An exposed tryptophan, lying among phenylalanine, leucine and valine side chains on a set of strands, is the most distinctive residue of this site. It belongs to the target, the autoproteolytic subunit of bacterial DNA polymerase V, an error-prone enzyme that copies past DNA damage.

Target sequence: MPRGGARLGAGRPKGQGKYREPTKPIRIPESLLGGVMEFISTEGYNLPLYSCAVQAGFPSPADDHIEGKLDLNKYLIKHPTATFFVRAAGDSMVNAGIHSGDILVVDRSLEAKHGKIVIAAVDGQLTVKRLHKSKKDTYLMPENDNFEPIKFEENSEVVIWGVVTNVLHQV

The starting design is a three-helix minibinder of 79 residues: SEAEIARQAMGLVPELLELAAEIMRLGSPEEKREMRAIVDRFWERRGRARSYAEMLREVIEGIRRLRELLRRVKERLAQ

Predicted starting complex, target first:
């Protein structure tokens, strides 16, 4: 039974030690509770990012070159509700550094401009290609010489579903 | 877990989009408009989501509606 008018903090202990600091009670929508509790337990993985250029045989003191904190999810996912993931399959994009099995971060809120890597549907199947777009022609270009471009023909069913912003490649 | 829900919510979007692409290929103008309405509703409702569980519910519903529409498209073409 929700109690929208309940006095905040009434009867609740303050400074009780689990977090080693003062706490406040809050009302949380039930649909968000899992995410909130996970954030509290992990603090969002906000980790140091070092700015120094590291050369072979020339180590740098790490603390002199801290660029700041990096939460990789916040860095990669600019528009969470417009973002989705796909796995790359095949070799058509290897010259762009995309290999089969890579996770592609895709953002549908971005404009698909010439030169962007896009997720497109061609004849009912998704593909990843580089967009070549001019006044005369639009092509889906592979980044591999062994594959042929796909031209937007009048009779072709090609749909662009979003722009690839990042590639997650496991080594 | 929350991580498993997030993976499903993000990982099912390509399946929704493949269904939409197939309807774009095979559908009549009316069926393409219905597909577009389903996809637009999916993105609108996902854009308002406040949890991965909500995002997962929306992609599952979008897939269900597109599968039903694609079934009707294929039945029409088989006539």
């Amino acid at each position: 039974m929700p109690r929208g008018g309940a006095r905040l903090g009434a009867g609740r202990p303050k400074g009780q030690g689990k977090y080693r600091e003062p706490t406040k009670p809050i009302r949380i929508p039930e649909s968000l509770l899992g995410g909130v509790m996970e954030f509290i337990s992990t603090e969002g993985y906000n980790l140091p990012l070092y700015s120094c250029a590291v050369q072979a045989g020339f180590p740098s003191p790490a603390d002199d070159h801290i660029e700041g904190k990096l939460d990789l999810n916040k860095y990669l996912i600019k528009h969470p509700t417009a973002t989705f993931f796909v796995r790359a399959a095949g070799d058509s994009m290897v010259n762009a550094g995309i290999h089969s099995g890579d996770i592609l971060v895709v953002d549908r809120s971005l404009e698909a401009k010439h030169g962007k890597i896009v997720i497109a549907a061609v004849d009912g199947q998704l593909t990843v290609k580089r967009l070549h777009k001019s006044k005369k022609d639009t092509y889906l270009m592979p980044e591999n010489d062994n594959f042929e471009p796909i031209k937007f023909e009048e009779n072709s069913e090609v749909v662009i579903w979003g722009v690839v912003t990042n590639v997650l490649h496991q080594v | 877990s929350e991580a498993e829900i997030a993976r499903q919510a993000m990982g099912l979007v390509p399946e929704l989009l493949e269904l939409a692409a197939e309807i774009m290929r095979l559908g009549s103008p009316e069926e393409k408009r219905e597909m577009r309405a389903i996809v637009d509703r999916f993105w609108e409702r996902r854009g308002r989501a406040r949890s991965y569980a909500e995002m997962l519910r929306e992609v599952i519903e979008g897939i269900r509606r597109l599968r039903e529409l694609l079934r009707r498209v294929k039945e029409r073409l088989a006539q």

All structures and effects on binding described here are computed with a model, and none is measured. Each variant is made from the best design so far, called the parent, and compared with it.

What happens when E18D shortens an acidic side chain on binder helix 1 and V39L enlarges a nonpolar one on helix 2?

Result: The pair is predicted to be very harmful. In the parent, Glu18 rests against target Leu126 and Val39 grazes target Trp161. Aspartate may fall short, or leucine may crowd the tryptophan, but the variant has no reliable pose to examine.

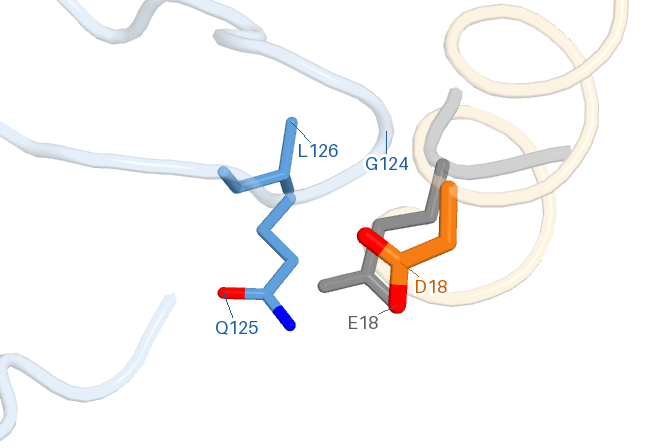
E18D beside target Gly124, Gln125 and Leu126, with the old side chain gray, the new one orange and target residues blue. Only one of the repeated predictions is pictured each time, with dashes for its possible hydrogen bonds; some don't hold up in repeat predictions, and the text doesn't count them.

How does R46I, which puts a branched hydrocarbon in place of an arginine on helix 2, fare?

Result: It is expected to reduce affinity sharply. Binder Arg46 lies against target Thr81 and hydrogen-bonds to the backbone of Thr81 and Thr83. An isoleucine side chain cannot donate these bonds, which probably explains why the binder is no longer placed with confidence.

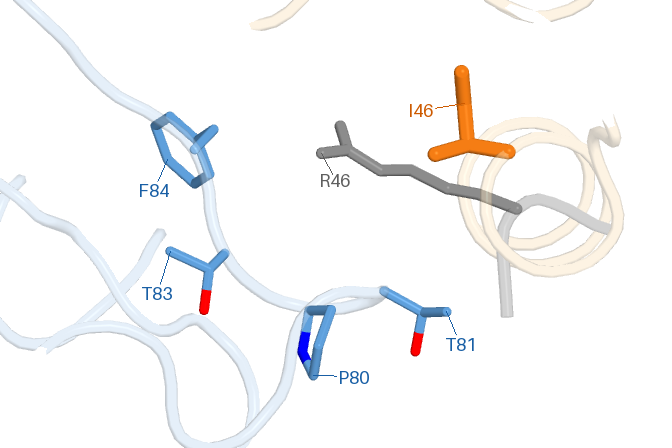
R46I near target Pro80, Thr81, Thr83 and Phe84.

What follows from combining V39I and W43Q on helix 2?

Result: This variant is far inferior by the score, and its position is uncertain. Binder Trp43 contacts target Phe84 and Arg108, both good partners for a broad aromatic ring. Glutamine gives up that ring, though a larger residue 39 beside target Trp161 may also contribute.

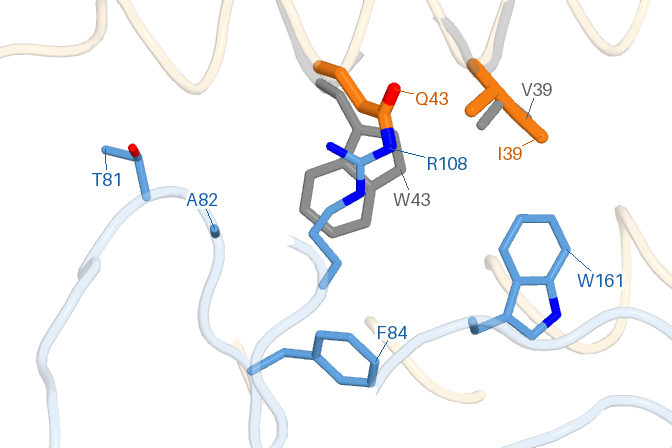
W43Q and V39I with target Phe84, Arg108 and Trp161.

Suppose L17M on helix 1 is paired with G47D on helix 2. What is the effect?

Result: The changes are predicted to be harmful, and no dependable complex emerges. Binder Leu17 sits among target Phe84, Leu126 and Trp161, while Gly47 just reaches target Thr81. Flexible methionine could fit the nonpolar cluster less well, or aspartate could add unwelcome bulk and charge.

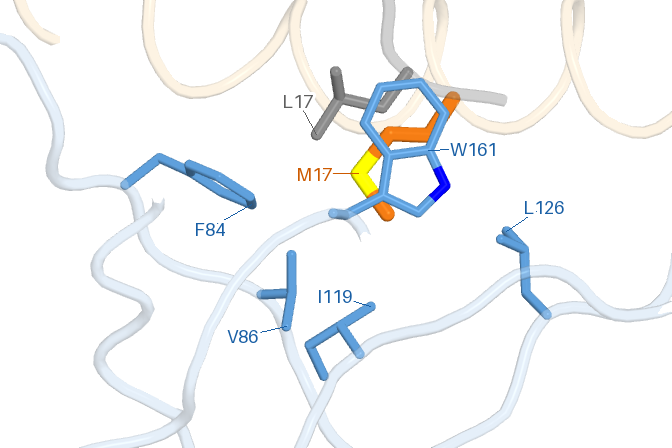
L17M among target Phe84, Leu126 and Trp161.

What do two new aromatic rings do, with E18W on helix 1 and S51F in a loop?

Result: They are expected to reduce affinity greatly. The parent's Glu18 meets target Leu126, and its Ser51 skims target Ser31 and Leu32. Either ring might lack room, but without a trustworthy pose the cause stays open.

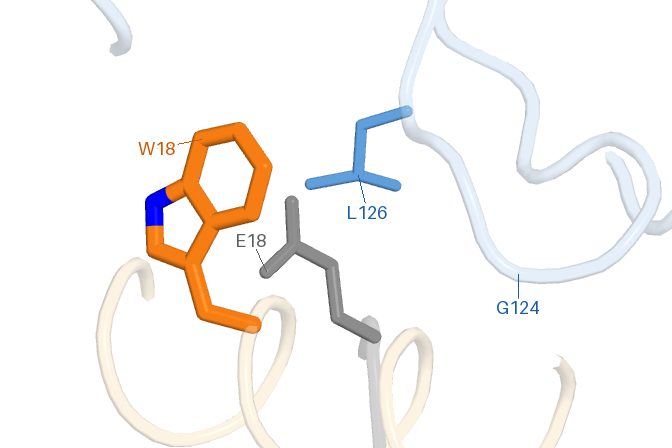
E18W beside target Gly124 and Leu126.

How does E22Y on helix 1, together with W43D, compare with the parent?

Result: By the score it is much inferior, and it has no settled placement. Binder Glu22 only brushes target Asp123 and Gly124. Losing the Trp43 ring from target Phe84 and Arg108 seems the likelier cause, although the two changes are not separated.

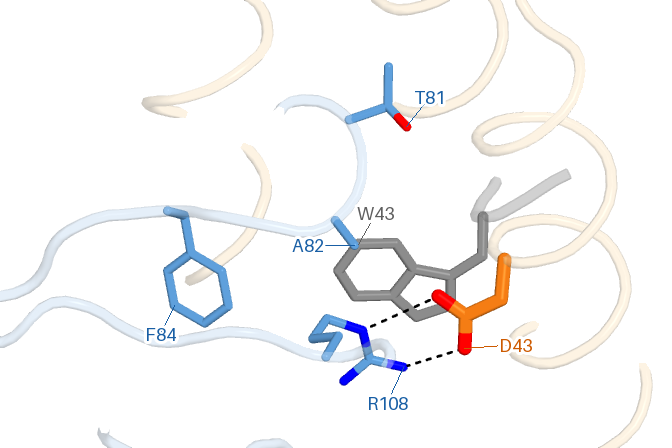
W43D near target Ala82, Phe84 and Arg108.

What if W43Y supplies a different aromatic ring while M55K adds a charge to helix 3?

Result: The combination is predicted to be severely harmful and leaves the binding mode unresolved. Tyrosine may cover target Phe84 and Arg108 less fully than tryptophan does. Lysine also replaces a methionine that lightly touches target Pro80, so either change could matter.

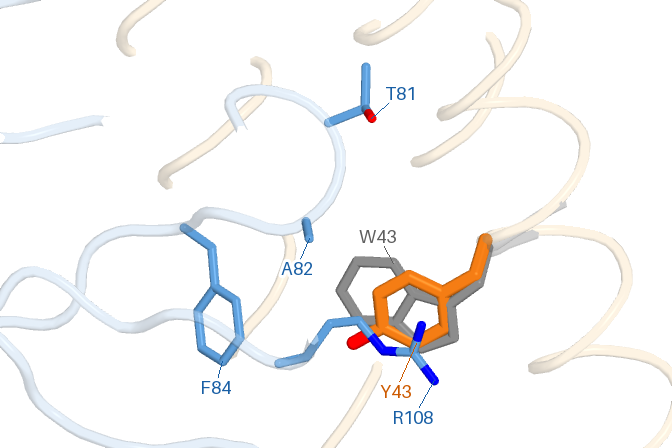
W43Y with target Thr81, Ala82, Phe84 and Arg108.

And what does W43F do alone?

Result: It is expected to reduce affinity markedly. The parent's packing against target Phe84 and Arg108 gives way to an uncertain pose. This single change suggests that being aromatic is not enough at binder position 43, where the size or shape of tryptophan's double ring seems to count.

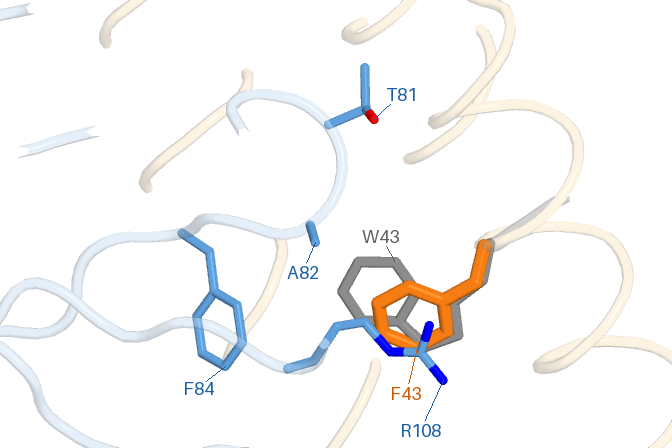
W43F facing target Phe84 and Arg108.

What comes of E2R and M10F, both on helix 1?

Result: The pair is predicted to be helpful and becomes the parent. Binder Met10 touches only target Phe85, whereas Phe10 spreads over Pro80, Thr83, Phe84 and Phe85 and forms a backbone-to-backbone hydrogen bond with Phe85. Binder Arg25 also picks up target Gly124. Arg2 loses the contact Glu2 makes with target Gly35 and finds no lasting partner. The broader packing of the rigid ring is thus the more plausible source of the gain, though it is not tested alone.

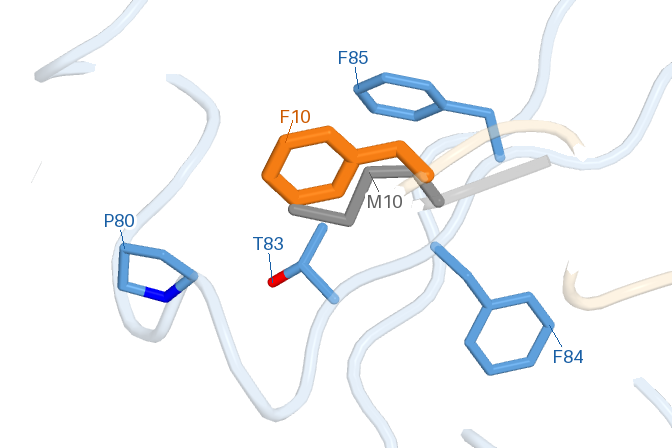
M10F against target Pro80, Thr83, Phe84 and Phe85.

With Arg2 and Phe10 now in the binder, how does W43F behave?

Result: Again it is far inferior by the score, with no convincing pose. The added packing on helix 1 apparently cannot replace what binder Trp43 provides beside target Phe84 and Arg108.

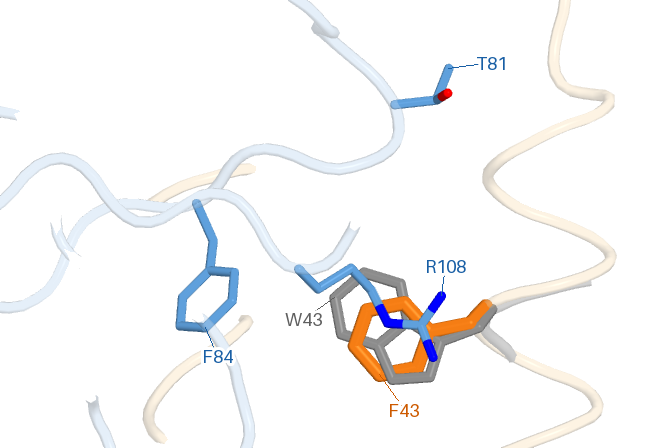
W43F near target Thr81, Phe84 and Arg108.

What is the outcome of A20Y on helix 1 with K32A on helix 2?

Result: These changes are predicted to be highly harmful, and the binder cannot be positioned reliably. Its Ala20 lies directly against target Trp161, where tyrosine may be too large. Removing Lys32, which just reaches target Glu157, could also sacrifice a charge attraction.

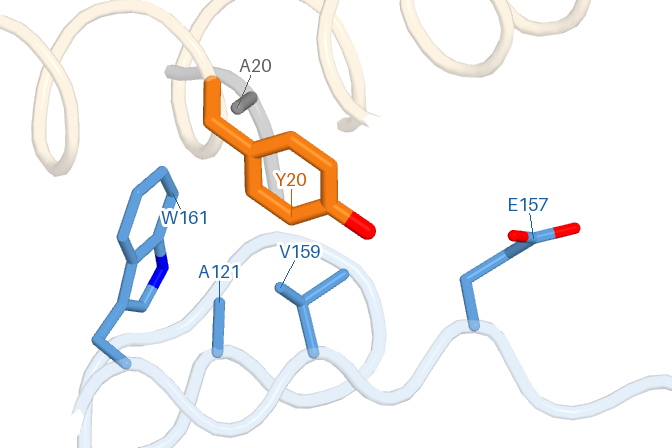
A20Y among target Ala121, Glu157, Val159 and Trp161.

How do two conservative changes, L17I on helix 1 and R50K in the loop, affect the design?

Result: The variant is superior by the score, and both changes are carried forward. Ile17 keeps leucine's target partners, Phe84, Leu126 and Trp161, while neither the parent's Arg50 nor the new Lys50 holds a stable contact. Elsewhere, binder Ala21, Met24 and Met55 gain contacts with target Leu126, Gly124 and Pro80, respectively, and binder Arg25 loses target Asp123. Isoleucine branches nearer the backbone and may seat the helix a little differently, but the contacts do not establish which change helps.

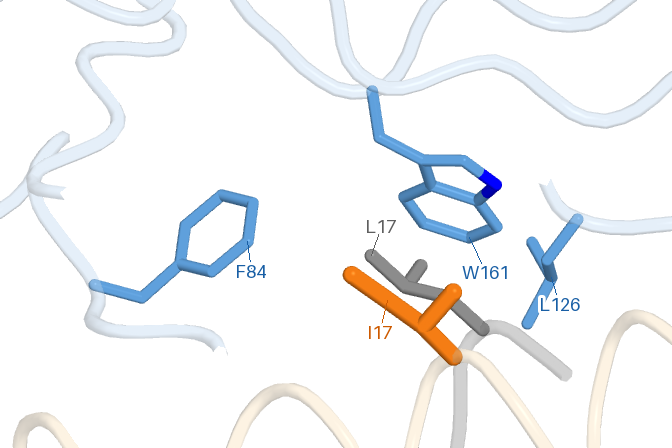
L17I between target Phe84, Leu126 and Trp161.

What happens when G11W exchanges the smallest residue for the largest on helix 1?

Result: This change is expected to enhance affinity, and it joins the parent. Gly11 scarcely meets target Phe85, but Trp11 lies against Phe85, Val86, Arg87 and Ile103. As the only change, it earns the credit, probably by covering a largely nonpolar surface that glycine leaves open. Replacing glycine may also steady the helix.

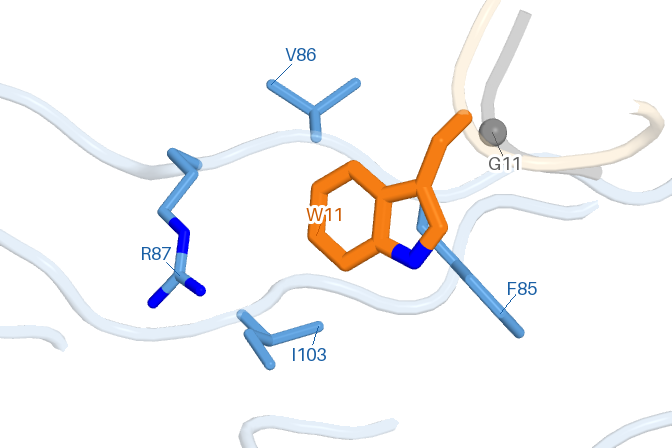
G11W beside target Phe85, Val86, Arg87 and Ile103.

How does the design respond to F10L together with Y52K on helix 3?

Result: The pair is predicted to be strongly harmful. In this parent, Phe10 reaches target Ile77, Pro80, Thr83, Phe84 and Phe85. Leu10 keeps only the packing and backbone hydrogen bond with Phe85. Lys52 lacks Tyr52's faint contact with target Pro80, and binder Met55 loses that proline too. The shrunken footprint suggests that the ring matters beyond the hydrogen bond, although Y52K may share the blame.

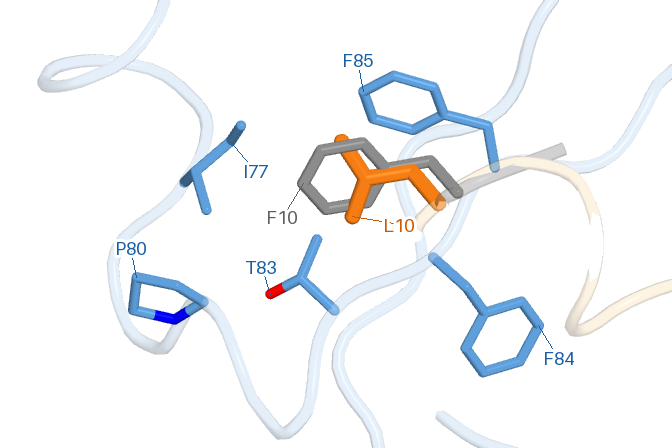
F10L with target Ile77, Pro80, Thr83, Phe84 and Phe85.

What does one extra carbon do in V13L, on helix 1?

Result: It is expected to reduce affinity substantially. Binder Val13 sits against target Phe84, and with leucine there is no well-defined complex. The space beside that ring is probably too tight for the longer side chain.

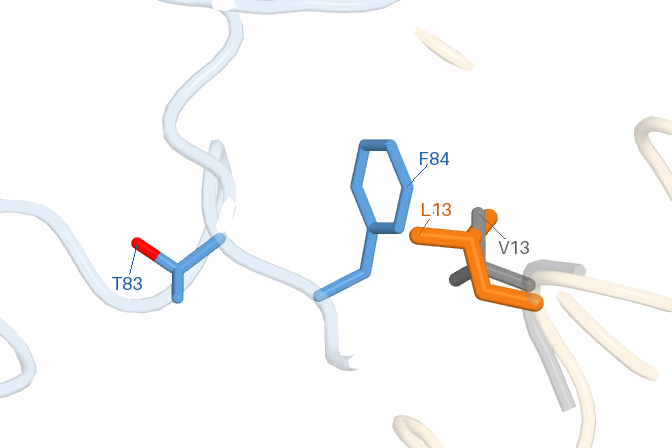
V13L next to target Thr83 and Phe84.

The best design carries E2R, M10F, G11W, L17I and R50K. It is far superior to the start by the score, and its interface is predicted with confidence.

Final sequence: SRAEIARQAFWLVPELIELAAEIMRLGSPEEKREMRAIVDRFWERRGRAKSYAEMLREVIEGIRRLRELLRRVKERLAQ

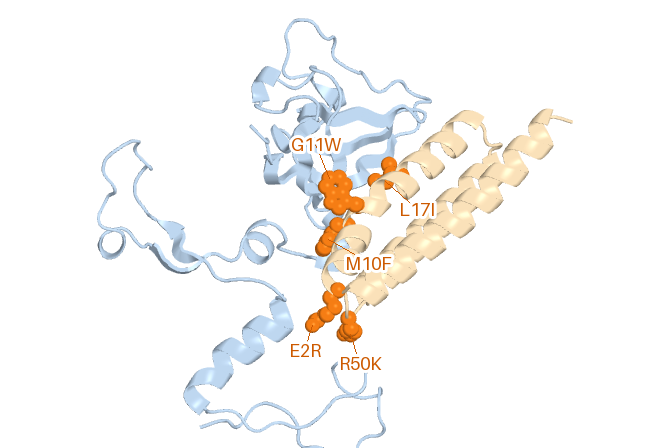
The final complex, with the target pale blue, the binder pale orange and side chains that differ from the start shown as orange spheres.

For this target, the predictions favor a binder helix that lays nonpolar side chains across the strands bearing Phe84, Phe85, Leu126 and Trp161. Large rings suit binder positions 10 and 11, with phenylalanine reaching toward target Pro80 and tryptophan toward Arg87 and Ile103. Further along, compact residues appear to fit: Val13 on target Phe84, Ile17 within the nonpolar cluster, Ala20 on Trp161 and Ala21 on Gly124 and Leu126. Binder Met24 extends this packing to target Val159.

On helix 2, the predictions favor tryptophan at 43, against target Phe84 and Arg108, and arginine at 46, bonding to the target backbone at Thr81 and Thr83. The final model also has a hydrogen bond from binder Arg25 to the backbone of target Gly124 and a salt bridge from binder Lys32 to target Glu157, though neither is tested alone.

The clearest things to avoid are a smaller ring at binder position 43, a nonpolar replacement for Arg46 and a longer side chain at 13. Leucine at 10, methionine at 17, tyrosine at 20, polar residues at 43 and the tested replacements for Glu18 and Val39 also look unfavorable, with less certainty because each comes paired with another change.